The target is a hemerythrin-like domain-containing protein from Nitrospirota, and the binder is a 64-residue miniprotein. The site poses a mixed chemical problem: a narrow greasy strip of leucine and valine runs between helices whose rims are crowded with glutamate and lysine. A binder must bury nonpolar side chains in the strip while meeting charges of both signs around it. Every structure and every ranking described here is computed by prediction models; nothing has been measured at the bench.

Target sequence: MARAAGFVSTVFEMLKEDHDKVKKLFEDFESAEGRERGEIAKTAIQELEIHADLEERLIYPAIRAEVDAADMMNEAIEEHHLVHVLIAELKKLKPGDEKFQAKFSVLSELVKHHIEEEEGEMFPKAEECDIDWESLEASVMKRKETLLAKASGRKTGTRPSRKTIR
Starting design: MDEEEEEDFKERFKIYFRLIREAVKRMDNNDDPESIKRVAEYLKKLRNATDPEEIKEVVDEVDS

In silico complex, binder last:
């Protein structure tokens, strides 16, 4: 099926844009030093958490319901589990810790492999299926907006406390 | 993608997935930074490998 303008193109384009953003952050981490590395890693982890949430709650269930590829989906879910484990471990470490830098490198290679599997196999197979793309896009956009708002509020957390606005 | 290319892709994915899980398990058992860094280097080699011999070399090294 061609990737025409519309719902299929929009959903996978958003996911691929997330993938590109994370891959850029991985490159930036390798080029950066000191405190900047910690900030880049924090941003990458937040991007991964939002992205994984969208896939786990919305994308993967929609694909699994229509695609006869249980092994592929189980493997993707297991990779997500490993990503969450590594993120939890990274959150326990200071960014300057040698273990942090080593574990972040493992995370980056795992995520790059996972992205290649999604874009090379999962997404093409899903495009061949009769998925309700309009409904899926609406749900994904709504949840992404919510998750991004929570992440921005966490980063800028003090705006609602200013009583003089509004 | 034809059936042979799809089957080759799946076989490479299975080997990679097995090795990444084993590498992560080794990392959990040995929290030494150099051992963890070596895991990342193996994963990078597997991702960049372009032929079966390169993949086999990495697998043999990890299994030893």
């Amino acid at each position: 099926m061609a990737r025409a303008a519309g719902f299929v193109s929009t959903v996978f384009e958003m996911l691929k844009e997330d993938h590109d953003k994370v891959k850029k952050l991985f490159e930036d981490f390798e080029s950066a030093e000191g405190r900047e590395r910690g900030e880049i890693a924090k941003t990458a982890i937040q991007e991964l958490e939002i992205h994984a949430d969208l896939e786990e709650r919305l994308i993967y269930p929609a694909i699994r319901a229509e695609v006869d590829a249980a092994d592929m989906m189980n493997e993707a879910i297991e990779e997500h589990h490993l990503v969450h484990v590594l993120i939890a471990e990274l959150k326990k470490l200071k960014p300057g810790d040698e273990k942090f830098q080593a574990k972040f490198s493992v995370l980056s290679e795992l995520v790059k492999h996972h992205i290649e599997e999604e874009e090379g196999e999962m997404f093409p197979k899903a495009e061949e299926c009769d998925i309700d793309w309009e409904s899926l896009e609406a749900s994904v956009m709504k949840r992404k907006e919510t998750l991004l708002a929570k992440a921005s509020g966490r980063k800028t957390g003090t705006r609602p406390s200013r009583k003089t606005i509004r | 993608m034809d059936e042979e290319e799809e089957e080759d892709f799946k076989e490479r994915f299975k080997i990679y997935f097995r090795l990444i899980r084993e590498a992560v398990k080794r990392m959990d058992n040995n929290d030494d930074p150099e051992s963890i860094k070596r895991v990342a280097e193996y994963l990078k080699k597997l991702r960049n490998a372009t032929d079966p011999e390169e993949i086999k070399e990495v697998v043999d090294e990890v299994d030893s």

On the target, Leu82, Val85, Leu86, Val106 and Leu110 form the greasy strip. Glu75, Glu78, Glu79, Glu109, Glu116 and Glu117 supply most of the negative charge, and Lys99, Lys103 and Lys112 the positive. The starting design lays two helices across this surface and serves as the first current lead.

The first candidate carries Arg47→Glu, on the binder's helix 2. Arg47 forms salt bridges with target Glu109 and Glu116 and lies along Lys112, a like charge. The change is predicted to weaken binding severely, so Arg47 stays. The model finds no dependable position for Glu47. The likely reason is charge: a negative side chain now faces two glutamates.

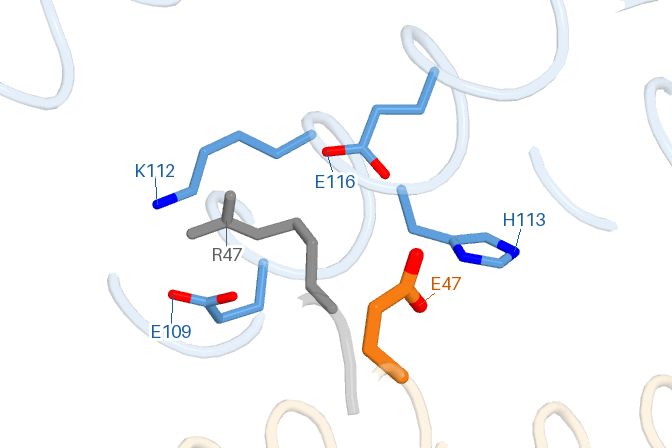
Arg47→Glu, with the old side chain gray, the new one orange and target residues Glu109, Lys112, His113 and Glu116 blue. Here and below, any dashes link polar atoms that lie close in one sampled model; the text goes by what most predictions agree on, which may be fewer bonds.

Next comes Pro33→Tyr, at the start of helix 2, where the proline rests against target Glu98 and Lys99. This candidate ranks lower than the current lead, and Pro33 is kept. Tyr33 has no reliably placed contacts, so the model offers no firm explanation; a large ring may simply be hard to accommodate here.

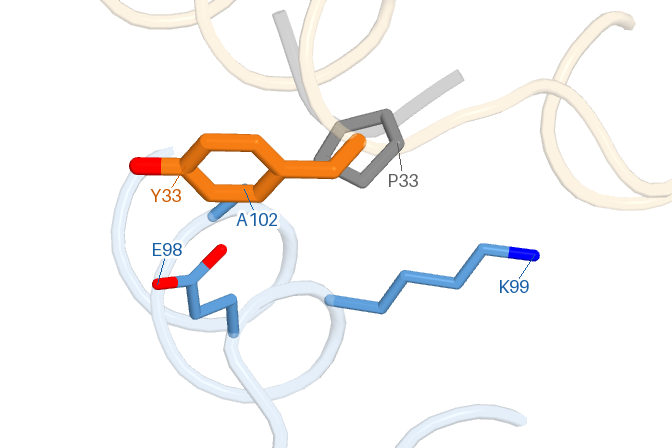
Pro33→Tyr, beside target residues Glu98, Lys99 and Ala102.

Glu6→Arg reverses a charge near the beginning of helix 1, where Glu6 has no lasting contact with the target. Computed binding is essentially unchanged, and the change is not carried forward. Arg6 finds no lasting partner either, which probably accounts for the indifference.

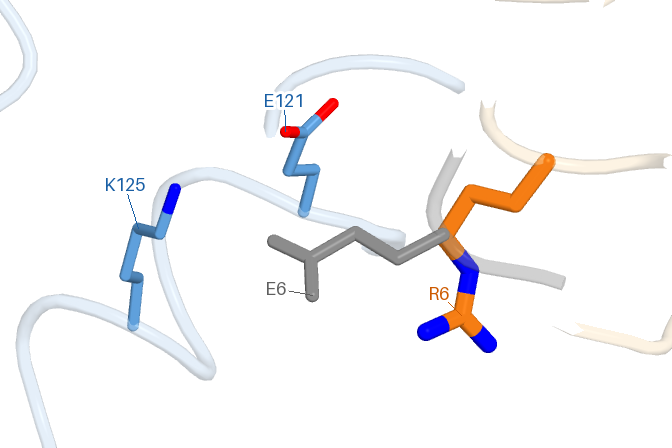
Glu6→Arg, with target residues Glu121 and Lys125 nearby.

One turn further along helix 1, Phe9→Tyr adds a hydroxyl to a ring that only grazes target Glu117 and Glu121. Predicted affinity stays about level, and Phe9 remains. Tyr9 does gain a hydrogen bond to Glu117, but at this edge of the interface the gain is perhaps offset by the cost of drawing polar groups out of water.

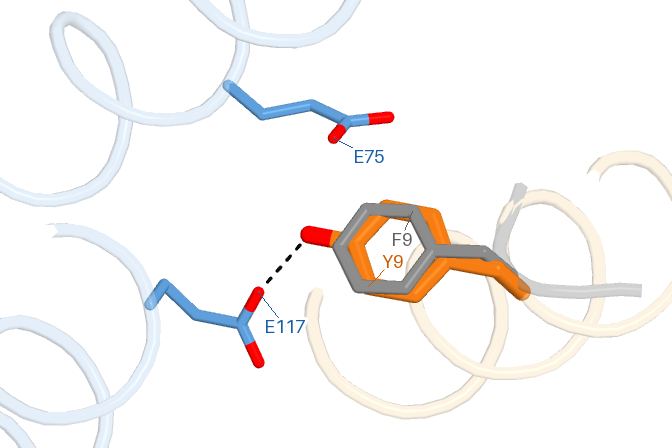
Phe9→Tyr, with target residues Glu75 and Glu117 and the old binder laid onto the new pose.

Phe13→Lys, also on helix 1, replaces an aromatic ring that lies against target Glu75, Glu79 and His113. The candidate ranks level with the current lead, which keeps Phe13. Lys13 forms salt bridges with Glu75 and Glu117 but gives up the contacts with Glu79 and His113. Opposite charge seems to compensate for the lost aromatic surface.

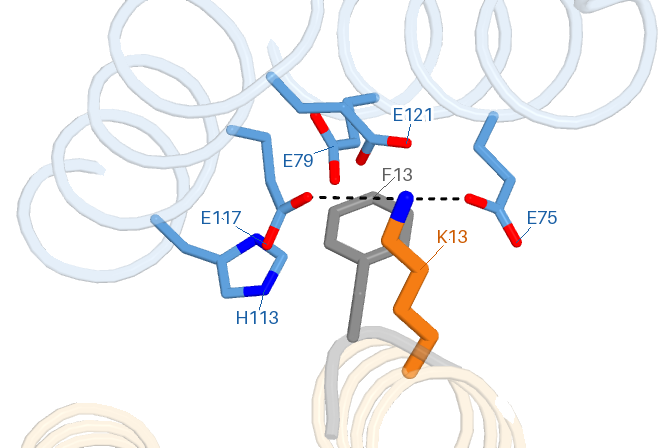
Phe13→Lys, among target residues Glu75, Glu79, His113, Glu117 and Glu121.

Ile20→Ala trims a residue in the middle of helix 1 that touches target Leu110. The smaller side chain is predicted to strengthen binding, a plain gain, and Ala20 enters the current lead. Ala20 itself makes only light contact with Leu82 and Leu110, while binder Val24 now reaches Leu82 and binder Leu43 reaches Leu110. Less bulk at position 20 may let these neighbors sit closer to the greasy strip.

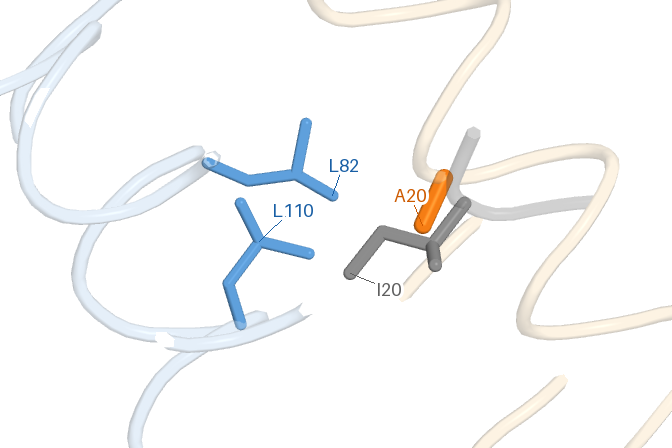
Ile20→Ala, facing target residues Leu82 and Leu110.

With Ala20 in place, Leu43→Gln puts a polar side chain on helix 2 where leucine covers target Glu109 and Leu110. Computed binding goes down, and Leu43 is retained. Gln43 touches Val106 and Glu109 but no longer Leu110; a polar group is probably a poor match for this greasy patch.

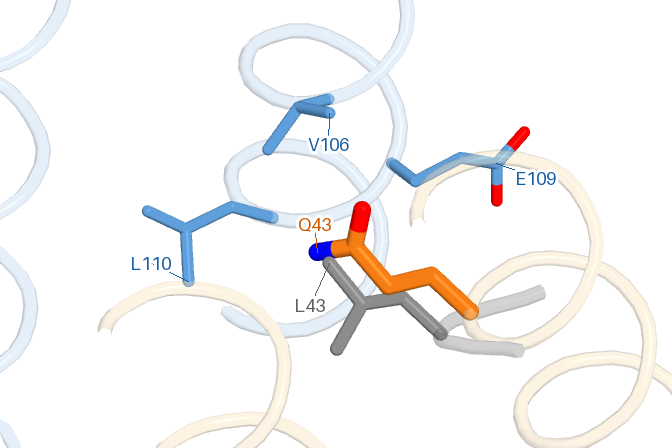
Leu43→Gln, near target residues Val106, Glu109 and Leu110.

Met27→Ile/Pro33→Ala combines a change near the end of helix 1 with one at the start of helix 2. Met27 sits on target Leu86 and Val106, and Pro33 on Glu98 and Lys99. Together they are predicted to strengthen binding by a large margin, and both join the current lead. Ile27 now contacts Glu89 and Lys103, while Ala33 keeps the proline's contacts. Between the helices, the backbones of binder Asn30 and Asp31 gain hydrogen bonds to Lys99. The pair may let the loop settle closer to that lysine, but nothing here divides the credit between the two changes.

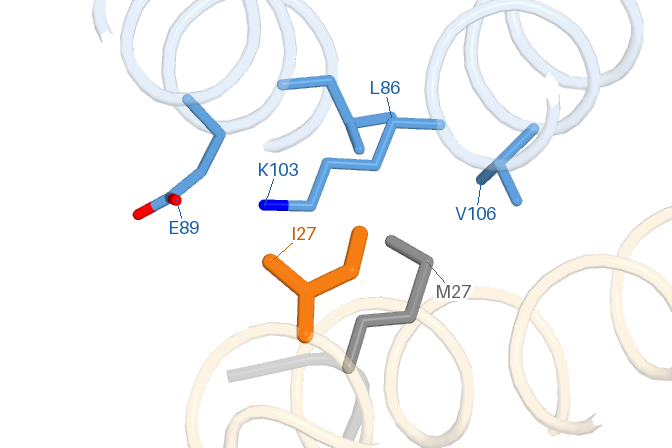
Met27→Ile, from the candidate that also carries Pro33→Ala, with target residues Leu86, Glu89, Lys103 and Val106.

Tyr16→Met/Asp32→Pro alters helix 1 and the loop together. Tyr16 lies on target His113, and Asp32 only brushes Lys99. The candidate ranks far lower, and neither change is kept. Met16 still meets His113 and Pro32 still sits near Lys99, but binder Phe17 loses its contacts with Glu75 and Glu79. Losing the tyrosine's aromatic, polar character may contribute, though the pairing leaves the responsible change unknown.

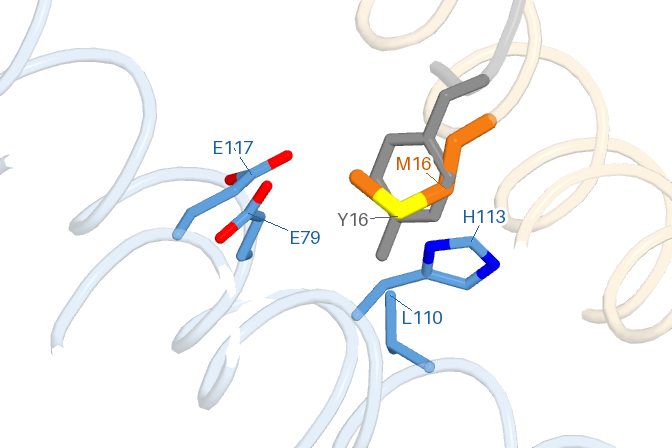
Tyr16→Met, from the candidate that also carries Asp32→Pro, with target residues Glu79, Leu110, His113 and Glu117.

Ile27→Ala returns to the end of helix 1, where Ile27 touches target Glu89 and Lys103. Predicted affinity hardly moves, and Ile27 stays. Ala27 keeps Lys103, adding a backbone hydrogen bond to it, and binder Val24 gains Leu82 and Leu86. These new contacts may balance the side-chain surface that is removed.

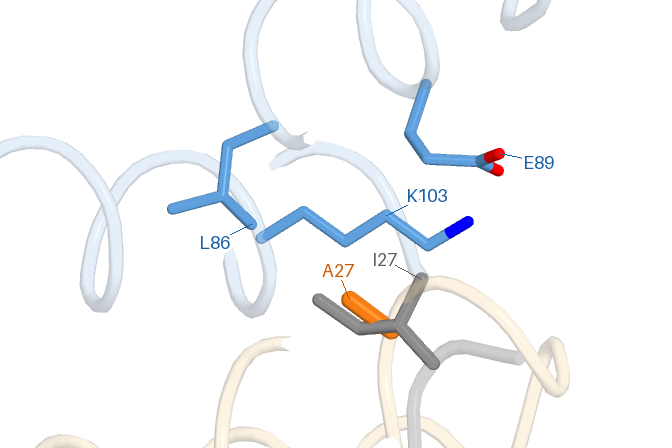
Ile27→Ala, beside target residues Leu86, Glu89 and Lys103.

Ala40→Val adds two methyl groups in the middle of helix 2, where alanine lies against target Ser105 and Val106. The change is computed to be strongly unfavorable, and Ala40 remains. Val40 touches the same two residues, so the contacts do not explain the drop; a tight space with no room for extra bulk is one plausible reading.

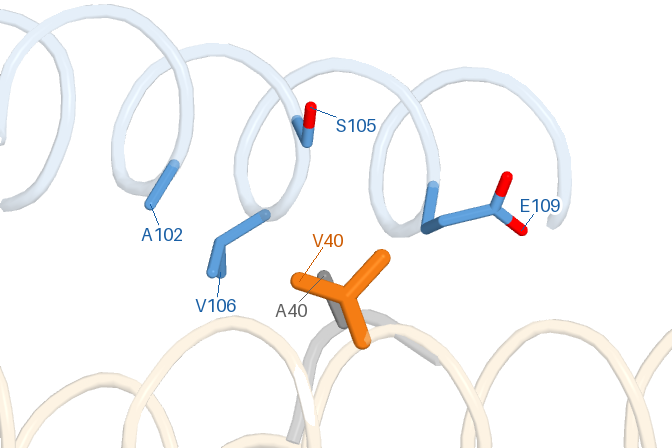
Ala40→Val, against target residues Ala102, Ser105, Val106 and Glu109.

Phe17→Tyr/Ile36→Lys places a polar group on each helix. Phe17 covers target Glu75, Glu78 and Glu79, and Ile36 covers Ala102 and Lys103. Computed binding falls steeply, and both original residues are kept. Neither new side chain has a trustworthy position. Lys36 would bring positive charge toward Lys103, a likely penalty, but the two effects cannot be separated.

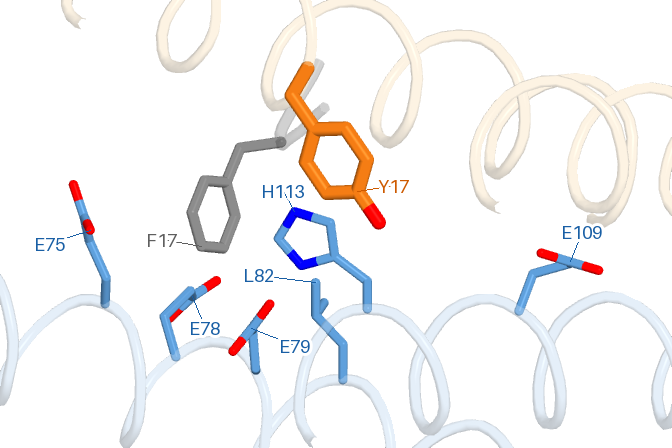
Phe17→Tyr, from the candidate that also carries Ile36→Lys, laid onto the earlier design's pose with target residues Glu75, Glu78, Glu79, Leu82, Glu109 and His113.

Ile27→Val shortens the side chain that contacts target Glu89 and Lys103 by one carbon. This candidate ranks higher, a plain improvement, and Val27 enters the current lead. Val27 reaches Leu86, Glu89, Lys103 and Val106, and its backbone hydrogen-bonds to Lys103. With alanine no better than isoleucine here, an intermediate size appears to suit the spot.

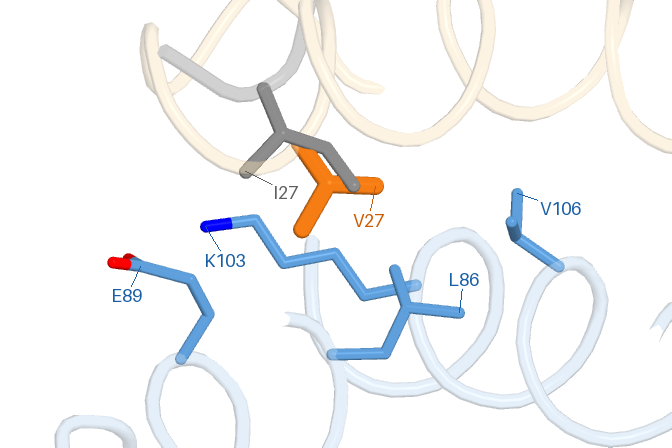
Ile27→Val, surrounded by target residues Leu86, Glu89, Lys103 and Val106.

Asp31→Ser swaps a charged loop residue for a small neutral one. Asp31 meets target Lys99 through a backbone hydrogen bond. Binding is predicted to be about as strong as before, and Asp31 is kept. Ser31 makes the same backbone bond, which suggests that the side chain matters little.

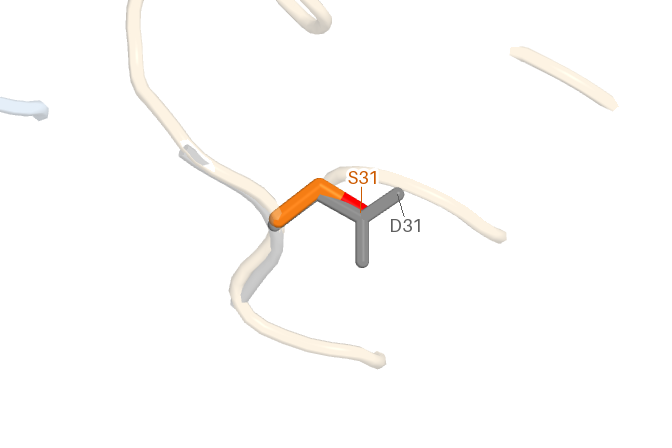
Asp31→Ser in the loop, where no target residue is close enough to be drawn.

Asn30→Asp/Ile36→Phe joins a loop change to one on helix 2. Asn30 lies along target Lys99, gives it a backbone hydrogen bond and also hydrogen-bonds to Lys103; Ile36 covers Ala102 and Lys103. The pair is predicted to weaken binding drastically, and neither change is carried forward. Asp30 keeps no lasting contact. Phe36 adds Val106, but binder Ala23 loses Val106 and Val27 loses Leu86. A ring too large for its place could cause that shift, although this candidate alone cannot show which change does the harm.

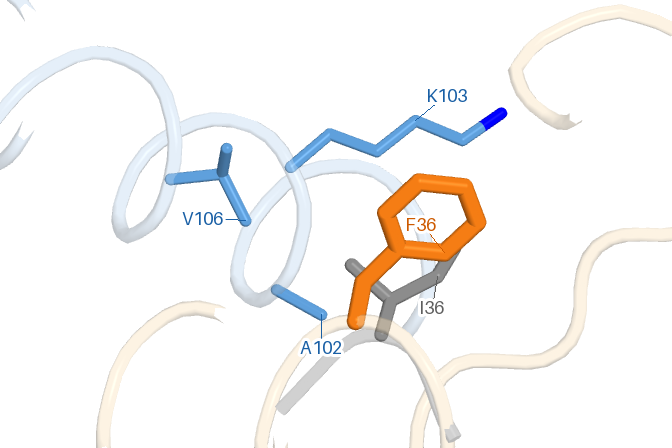
Ile36→Phe, from the candidate that also carries Asn30→Asp, near target residues Ala102, Lys103 and Val106.

Ile36→Phe on its own makes the same swap over target Ala102 and Lys103, with Asn30 intact. It too ranks far lower, and Ile36 stays. Phe36 again gains Val106 while Ala23, Val24 and Val27 lose contacts in the greasy strip. The larger ring is therefore enough for a steep predicted loss, probably by displacing helix 1; any effect of Asp30 remains open.

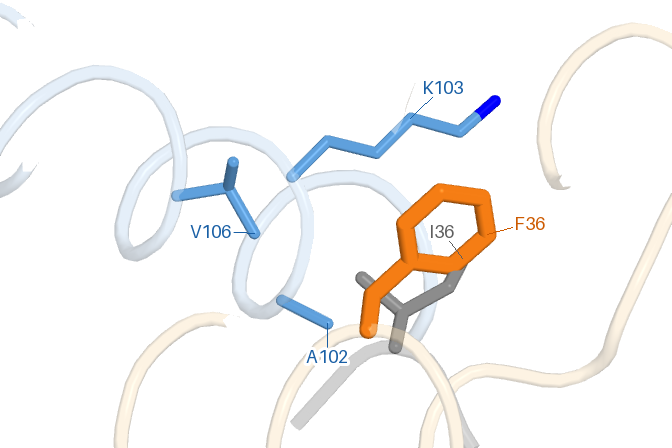
Ile36→Phe as a single change, near target residues Ala102, Lys103 and Val106.

Arg21→Ala removes a long charged side chain from helix 1, where Arg21 forms a salt bridge with target Glu78 and lies over Leu82. Predicted affinity is lower, and Arg21 is retained. Ala21 has no lasting contact, and binder Tyr16 also loses its hydrogen bond to Glu79. The missing opposite charge is the simplest explanation.

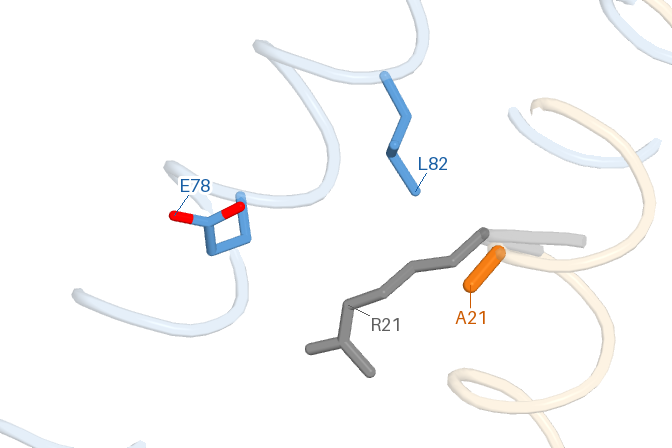
Arg21→Ala, facing target residues Glu78 and Leu82.

The best design overall is the current lead with Ile20→Ala, Met27→Val and Pro33→Ala, and it ranks far above the starting design.

Final design: MDEEEEEDFKERFKIYFRLAREAVKRVDNNDDAESIKRVAEYLKKLRNATDPEEIKEVVDEVDS

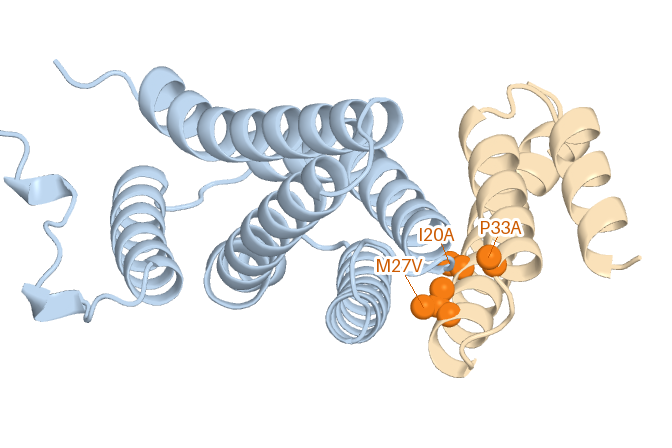
The whole final complex, with the target pale blue, the binder pale orange and the side chains that differ from the start shown as orange spheres.

What this target wants, as far as the predictions go, is a slim nonpolar core framed by well-placed positive charge. On the binder's helix 1, they favor alanine over isoleucine at position 20 and valine at 27, where both alanine and isoleucine rank lower. Val24 is untested but lies along target Leu82, Val85 and Leu86. On helix 2, they favor leucine over glutamine at 43, alanine over valine at 40, and isoleucine over phenylalanine at 36; lysine at 36 is suspect, though tested only alongside another change.

Around that core, arginine is favored at 21 and 47, where it answers target Glu78 and the Glu109–Glu116 pair. Glutamate at 47 is best avoided. Position 13 accepts either phenylalanine or lysine. Tyr16 and Phe17 are worth keeping, with the caution that each was changed only in company. At 33, tyrosine looks unfavorable and alanine acceptable, its own share of the gain unproven. The loop's backbone bonds to Lys99 appear useful, and Asp31 can become serine at little predicted cost. Positions 6 and 9 offer little leverage. The broad caution is against added bulk where the helices sit close, and against side chains that set like charges face to face.